Target, an MPN domain-containing protein: MFRGAILSGATGVCLSHNHPSGDPAPSTADIRVTHGLKEAARILDIDLVDHVIVGDVNADPLKVGYFSFHQQGLL

Starting binder, a 74-residue minibinder: SKKLVYYYIYAYLNPEEDDFEIVEEEPEEDFSEEEIENARKLFEIVKEYYFELAKEEGKPYFVSLILFKEEEEQ

Predicted complex (target, then binder):
Amino acid sequence: MFRGAILSGATGVCLSHNHPSGDPAPSTADIRVTHGLKEAARILDIDLVDHVIVGDVNADPLKVGYFSFHQQGLL
Amino acid sequence: SKKLVYYYIYAYLNPEEDDFEIVEEEPEEDFSEEEIENARKLFEIVKEYYFELAKEEGKPYFVSLILFKEEEEQ
């Protein structure tokens, strides 16, 4: 949830995708593409607030079931 | 008081199909046509990238975009 992320009236976006494996850990490619997507969003006057990889709690070694780029400091 | 308004786009990317279904909820009137079109452009970039991954891996992907902003109620 990003209740405080957009307080200045700017339009924000949250992106998500799954990994077919169910393991939500980002690949190196996920990290690189996310940085590119943040720039593409900025050019389109959109703030990329988060990118969430959705997985399966049972397939996640950490038993969380998702990975948030914002929560992990990668955005 | 303020509220968050949303616009949601998603797609199920099946590598066995050339066309995939994009599902959009009807946007709240609070979003301009330009904001909606820009969100669609961003989603196209995301969709194309993950569709290529789906084809390379032979497995489906689900991708989504939630566009949001704060608006005054009423």

The site combined a target strand, Gly12 to Asn18, with a mostly hydrophobic helix face formed by Ala29, Val33, Leu37, Ala40, Ala41 and Leu44. The binder's second strand paired with that strand through backbone hydrogen bonds from Phe62, Ser64, Ile66 and Phe68, while its helix lay against the target's helix. All structures and binding effects here came from computation rather than experiment.

## Design 1: Y49R, Y50M

Together, Y49R and Y50M were expected to hurt binding. In the binder's helix, Tyr49 had rested on target Val33, and Tyr50 had packed against and hydrogen-bonded to target His17. The binder now docked differently, with Arg49 forming a salt bridge to target Asp50 and Met50 lying on target Cys14 and Val49. The two aromatic rings may have helped hold the original arrangement.

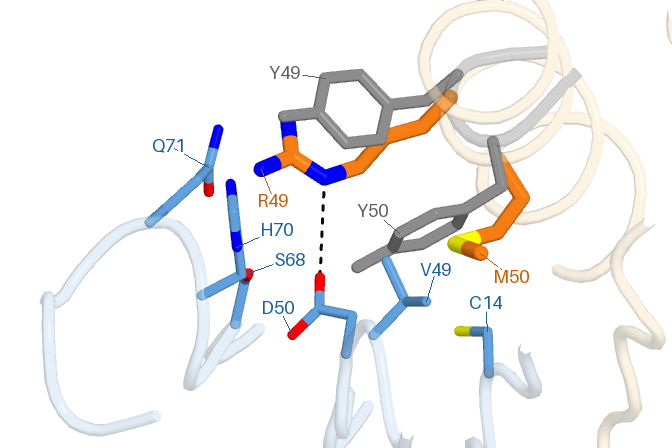
Y49R and Y50M near target Cys14, Val49 and Asp50, with the old binder laid onto the new pose, old side chains in gray, new ones in orange and target residues in blue. In every panel, a dashed line is a polar contact in that particular model; the text follows the consensus of the predictions, so the two can differ.

## Design 2: Y49F, I66T

Y49F with I66T was expected to make little difference. Phe49 reached target Ala29 as well as Val33, and Thr66 preserved the backbone bond to target Cys14. Binder Leu42 spread further over the target helix, but Asn38 and Tyr50 lost hydrogen bonds. Gains and losses may have cancelled, and the starting sequence remained the working design.

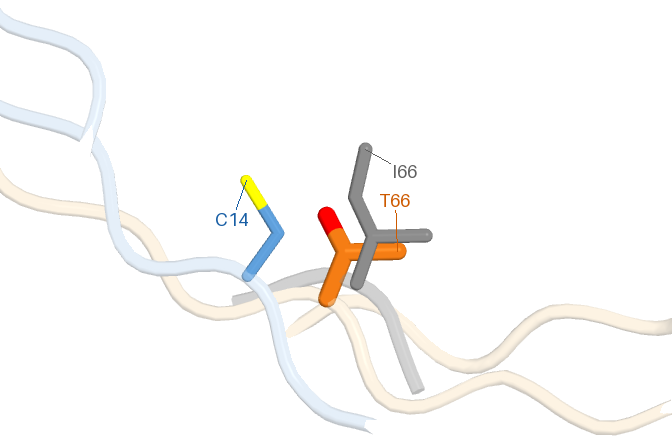
I66T beside target Cys14.

## Design 3: L65P, E70D

The pair L65P and E70D was expected to hurt badly. Leu65, in the middle of the pairing strand, had packed on target Val13 and Leu15. Pro65 only grazed target Ser16, and the binder shifted to another pose. Proline lacks a backbone NH and fits strands poorly, making it a likelier cause than the mild swap at position 70, which had hardly met the target.

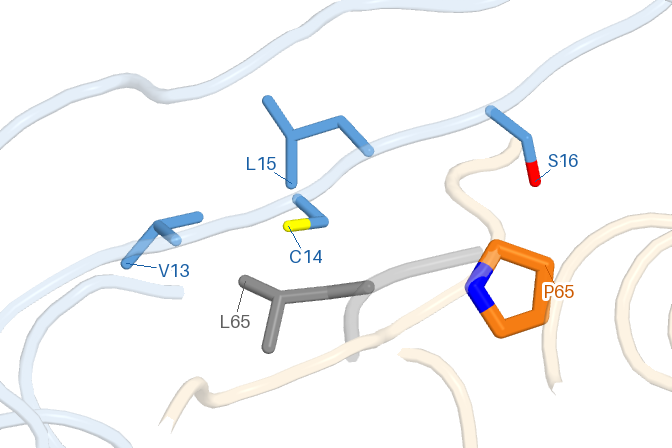
L65P against target Val13, Cys14, Leu15 and Ser16.

## Design 4: E35I, Y49W, E70A

Weaker binding was expected from E35I, Y49W and E70A. Isoleucine could not reproduce Glu35's hydrogen bond to target Thr11, and Trp49, despite its larger ring, still packed only on target Val33. Ala70 made no lasting contact. Binder Ile45 picked up target Leu37, apparently too little to compensate.

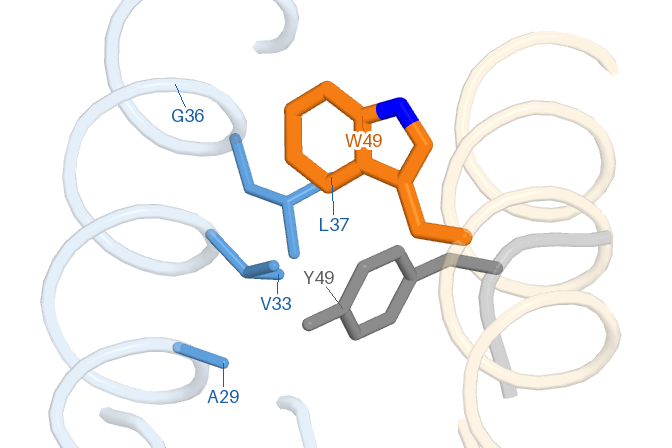
Y49W near target Ala29, Val33 and Leu37.

## Design 5: L42D, L65E

L42D and L65E were expected to hurt severely. Leu42 had sat on target Ala41, and Leu65 on target Val13 and Leu15. With acids at both positions the binder settled elsewhere, Asp42 brushing target Val54 and Glu65 lying against target Ser16. Burying carboxylates against nonpolar side chains is costly, which probably disfavored the original pose.

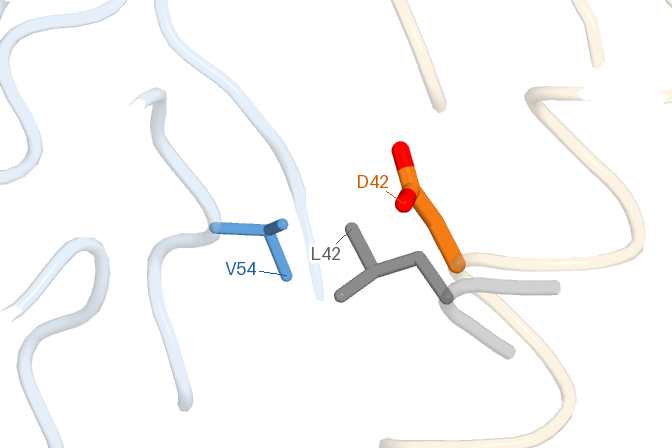
L42D near target Val54, with the old binder laid onto the new pose.

## Design 6: Y49N, E57L, L67R

A large loss was expected from Y49N, E57L and L67R. Tyr49 had covered target Val33, Leu67 had lain against target Thr11 and Ile46, and Glu57 had just reached target Pro20. The variant could not be placed reliably, so there were no new contacts to interpret. Making two hydrophobic contact residues polar at once was a plausible cause.

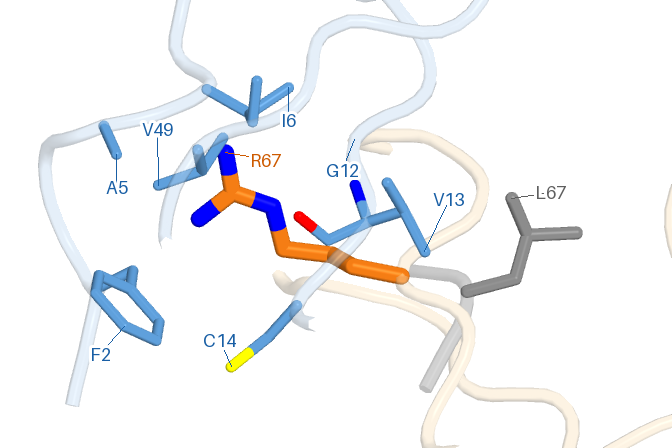
L67R near target Gly12, Val13, Cys14 and Val49, with the variant laid onto the earlier design's pose.

## Design 7: A39T, F68N, E70A

Combining A39T, F68N and E70A was expected to hurt a great deal. Phe68 had bonded to the backbone of target Gly12 and packed on Gly12, Val13 and Val49 there. In a changed pose, Asn68 hydrogen-bonded to target Asn18 and touched Pro20, at the opposite end of the target strand. Positions 39 and 70 had been marginal, so losing the ring's hydrophobic anchorage seemed the likeliest explanation.

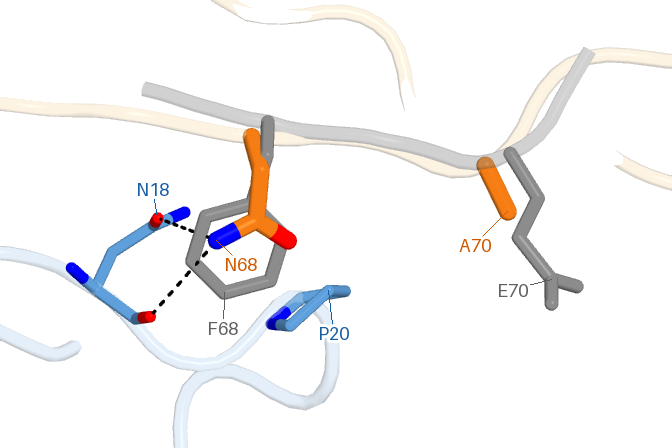
F68N and E70A with target Asn18 and Pro20, the old binder laid onto the new pose.

## Design 8: K59A, S64K

K59A and S64K were expected to help, and this became the working design. In the binder's loop, Ala59 touched target Pro20 as lysine had. On the strand, Lys64 kept the backbone bond to target Ser16 but gave up serine's additional hydrogen bond to it. These contacts did not explain the gain, and neither swap could be credited alone.

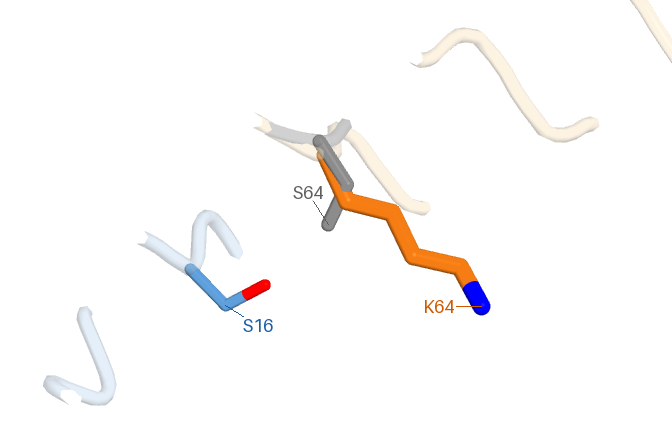
S64K beside target Ser16.

## Design 9: Y12E, E29G, Y49F

Adding Y12E, E29G and Y49F was expected to help, so all three joined the working design. Binder positions 12 and 29 had no steady target contact before or after. Phe49 packed on both Ala29 and Val33 of the target, and binder Ile45 gained target Leu37, although Tyr50 lost its hydrogen bond to target His17.

Dropping tyrosine's hydroxyl may have suited this nonpolar patch. However, Y49F had brought no net gain alongside I66T, and the other two swaps could have acted through the binder's own fold.

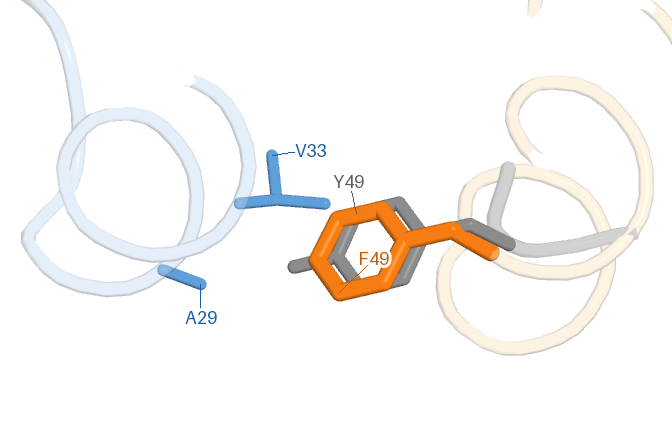
Y49F against target Ala29 and Val33.

## Design 10: F49Y, K64V

F49Y and K64V were expected to hurt. Restoring tyrosine kept the contact with target Val33 but lost Ala29, consistent with a preference for the plain ring. Val64 made the same backbone bond to target Ser16 as lysine, so any cost at that position did not show in its contacts.

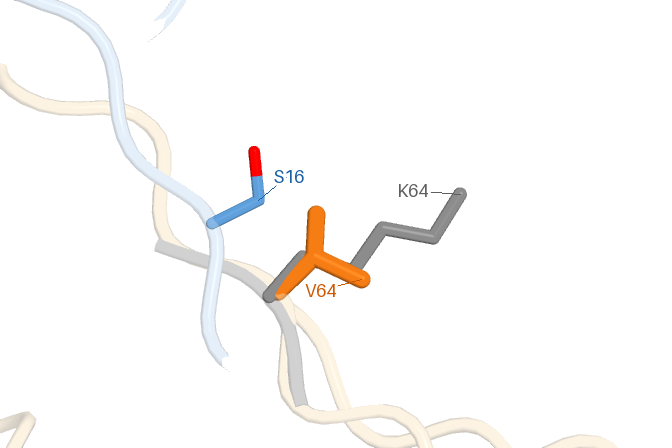
K64V beside target Ser16.

## Design 11: A39G, K64A

The expected effect of A39G with K64A was harmful. Gly39 still skimmed target Ile46, and Ala64 still paired with target Ser16. Elsewhere, binder Ile45, Phe49 and Ala59 lost target Leu37, Ala29 and Pro20, respectively, while Leu42, Tyr50 and Leu53 gained contacts. Glycine tends to destabilize helices and may have loosened this one.

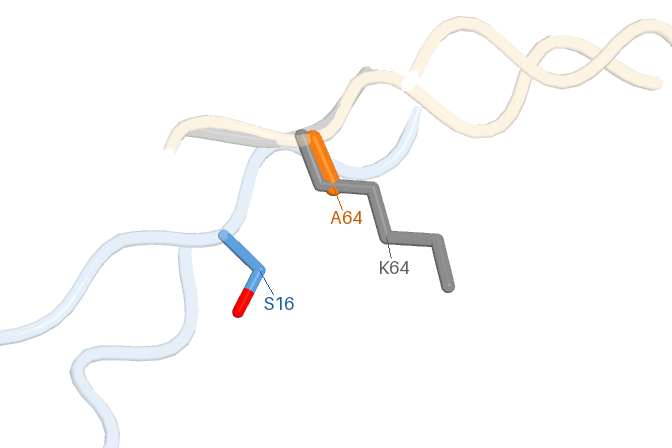
K64A beside target Ser16.

## Design 12: I45K, F49Y

I45K and F49Y, both in the binder's helix, were expected to hurt. Lys45 scarcely reached target Leu37, where isoleucine had packed, and Tyr49 again missed target Ala29. Binder Leu42, Glu57 and Phe62 added some packing, but a more polar surface probably matched the target helix less well.

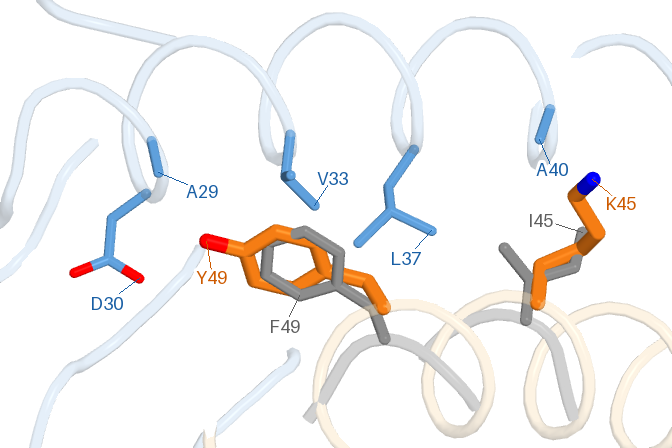
I45K and F49Y facing target Ala29, Val33, Leu37 and Ala40.

## Design 13: F49V, L67R, F68W

Binding was expected to suffer with F49V, L67R and F68W. The smaller Val49 held target Val33 but not Ala29, and Arg67 lay on target Val13 where leucine had covered Ile46. Trp68 retained phenylalanine's contacts and added target Cys14 and a backbone hydrogen bond to Thr11. The large ring appeared to fit, though any benefit may have been outweighed by the other swaps.

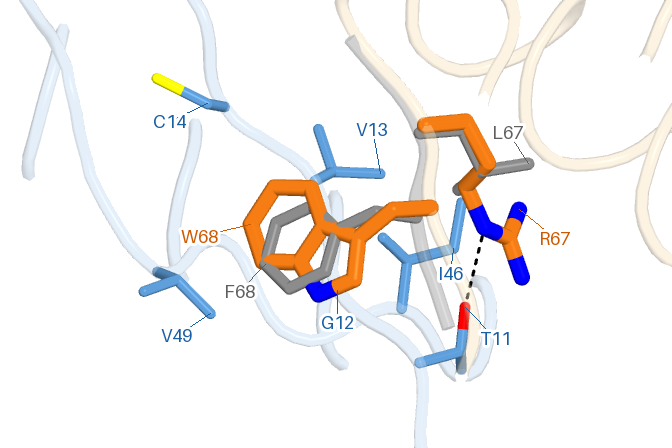
L67R and F68W among target Thr11, Gly12, Val13, Cys14, Ile46 and Val49.

## Design 14: E35D, V63A, K64Q

E35D, V63A and K64Q were together expected to hurt. The shorter Asp35 nearly lost the contact that glutamate had made with target Thr11. Position 63 stayed peripheral, and Gln64 kept the backbone bond to target Ser16. Binder Leu42 and Tyr50 gained packing, but Asn38 and Lys41 lost interactions with target Leu44, and Leu65 lost target Leu15, suggesting a slightly poorer fit.

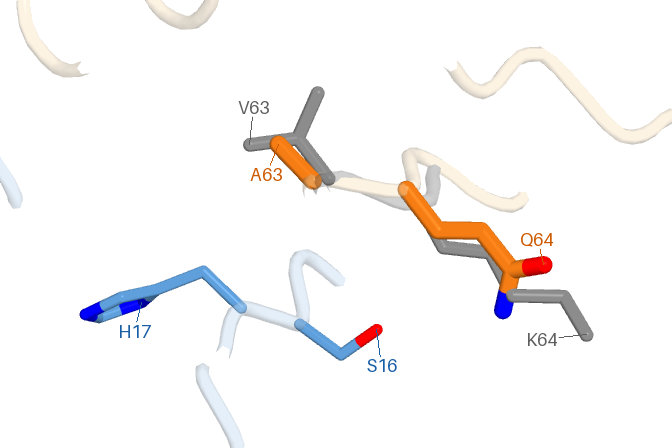
V63A and K64Q near target Ser16 and His17.

## Design 15: K41R, F68M, E70I

The swaps K41R, F68M and E70I were expected to hurt as a set. Arg41 stayed on target Leu44. Met68 traded target Val49 for Phe2, Ile6 and Cys14, and Ile70 newly packed on target Ile6. Meanwhile, binder Leu65 and Leu67 came off target Leu15 and Ile46. The new contacts at the edge may have been worth less than the central ones lost.

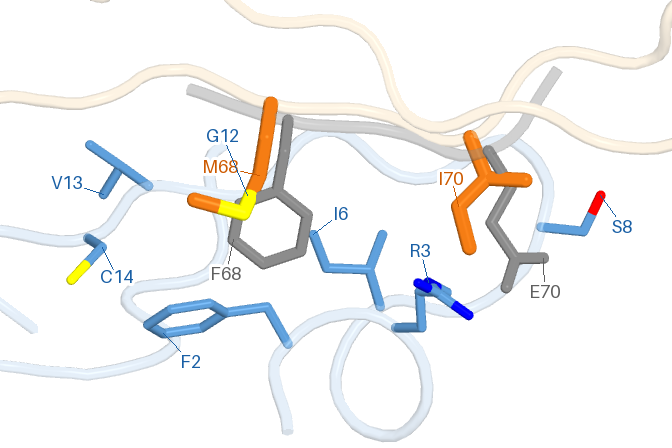
F68M and E70I near target Phe2, Ile6, Gly12, Val13 and Cys14.

## Design 16: E34K, V46P

Little change was expected from E34K and V46P, and they were not kept. Position 34 stayed clear of the target. Pro46 retained valine's contact with target Leu15 but lost Leu37, which binder Leu42 picked up along with Ala40 and Leu44. Binder Asn38, Lys41 and Leu65 lost interactions. Leu42 may have compensated, though such tolerance of proline within a helix deserved caution.

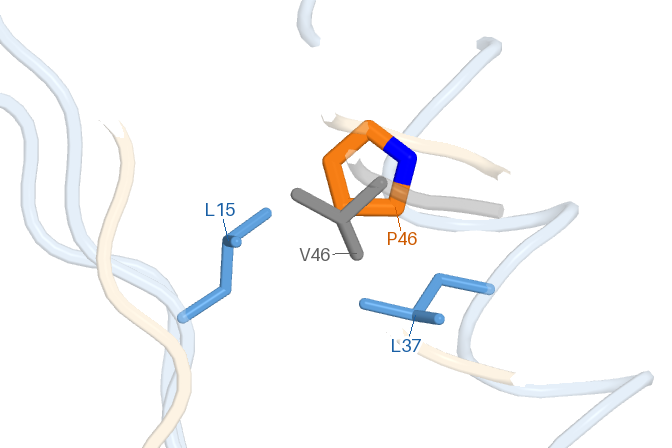
V46P near target Leu15 and Leu37.

## Design 17: E35H, K64F, K69Y

With E35H, K64F and K69Y, the change was expected to hurt. Glu35 and Lys69 had both packed against target Thr11, whereas the replacement rings only brushed it, perhaps because they were less able to bend toward that loop. Phe64 added nothing to the backbone bond with target Ser16. Binder Leu42 gained packing on the target helix as Lys41 and Ile45 lost theirs.

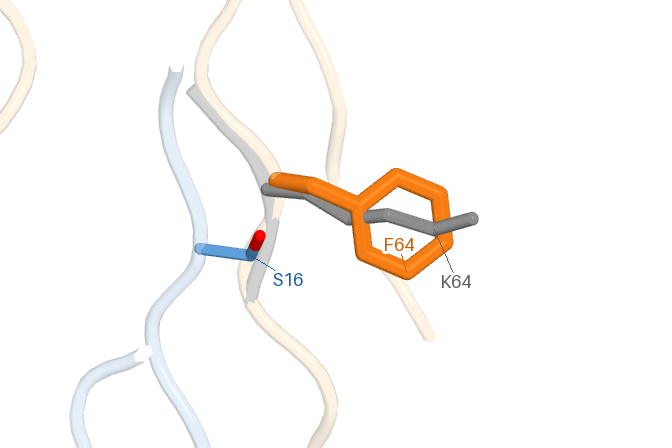
K64F beside target Ser16.

## Design 18: L42A, F49L

L42A and F49L were expected to hurt substantially, even though both new residues were hydrophobic. Ala42 lost leucine's contact with target Ala41, and Leu49 reached target Val33 but not Ala29. Binder Ile45, Tyr61 and Leu65 also lost packing, while Tyr50 regained its hydrogen bond to target His17 and Leu53 met target Ala29. The smaller side chains probably left the interface underfilled.

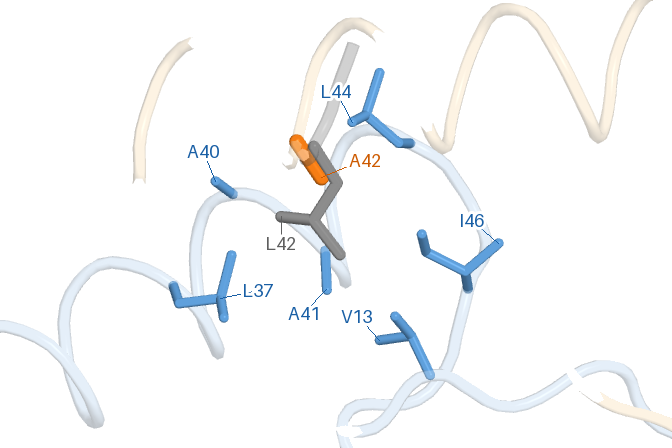
L42A facing target Leu37, Ala40, Ala41 and Leu44.

## Design 19: F62L, K64A, L67K

A steep drop in binding was expected from F62L, K64A and L67K. Leu62 and Ala64 preserved the backbone bonds to target Asn18 and Ser16, and Leu62 also packed on Asn18. Lys67, like arginine earlier, lay on target Val13 in place of Ile46. A charge in this hydrophobic spot may have been costly, but the contacts did not account for the size of the drop.

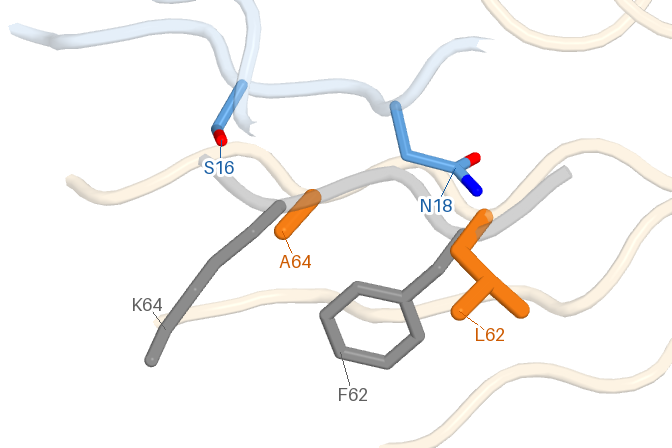
F62L and K64A beside target Asn18 and Ser16.

## What this target wants from a binder

The best design overall was design 9: SKKLVYYYIYAELNPEEDDFEIVEEEPEGDFSEEEIENARKLFEIVKEFYFELAKEEGAPYFVKLILFKEEEEQ

It carried Y12E, E29G, Y49F, K59A and S64K, had a confidently modelled interface, and was predicted to bind far better than the start.

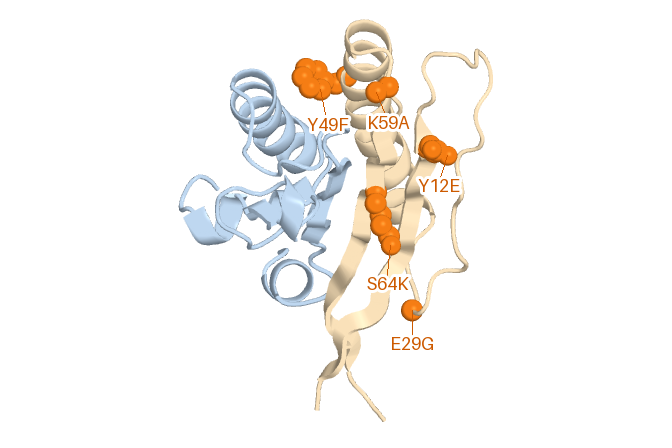
The whole final complex, with the target in pale blue, the binder in pale orange and side chains that differ from the start as orange spheres.

The predictions favored a binder strand whose positions 62, 64, 66 and 68 paired with target Asn18, Ser16, Cys14 and Gly12. That strand also needed hydrophobic side chains: Leu65 over target Val13 and Leu15, Leu67 on target Ile46, and a large ring at 68 reaching target Val49. Lysine was the favored residue at 64, since every design replacing it fared worse, although it never changed alone and its contacts offered no reason.

On the binder's helix, the predictions favored a well-filled nonpolar face, with Leu42 on target Ala41, Ile45 and Val46 on target Leu37, and Phe49 spanning target Ala29 and Val33. Around it, the best design kept Tyr50 against target His17 with a hydrogen bond to Asp30, and the flexible Glu35 and Lys69 beside target Thr11.

The changes to avoid, judging from swaps made in combination, were charges at binder positions 42, 45, 49, 65 and 67, proline at 65, a small polar residue at 68, and smaller side chains at 42 and 49. Extra contacts at the rim and recovered hydrogen bonds were not predicted to make up for weaker central packing.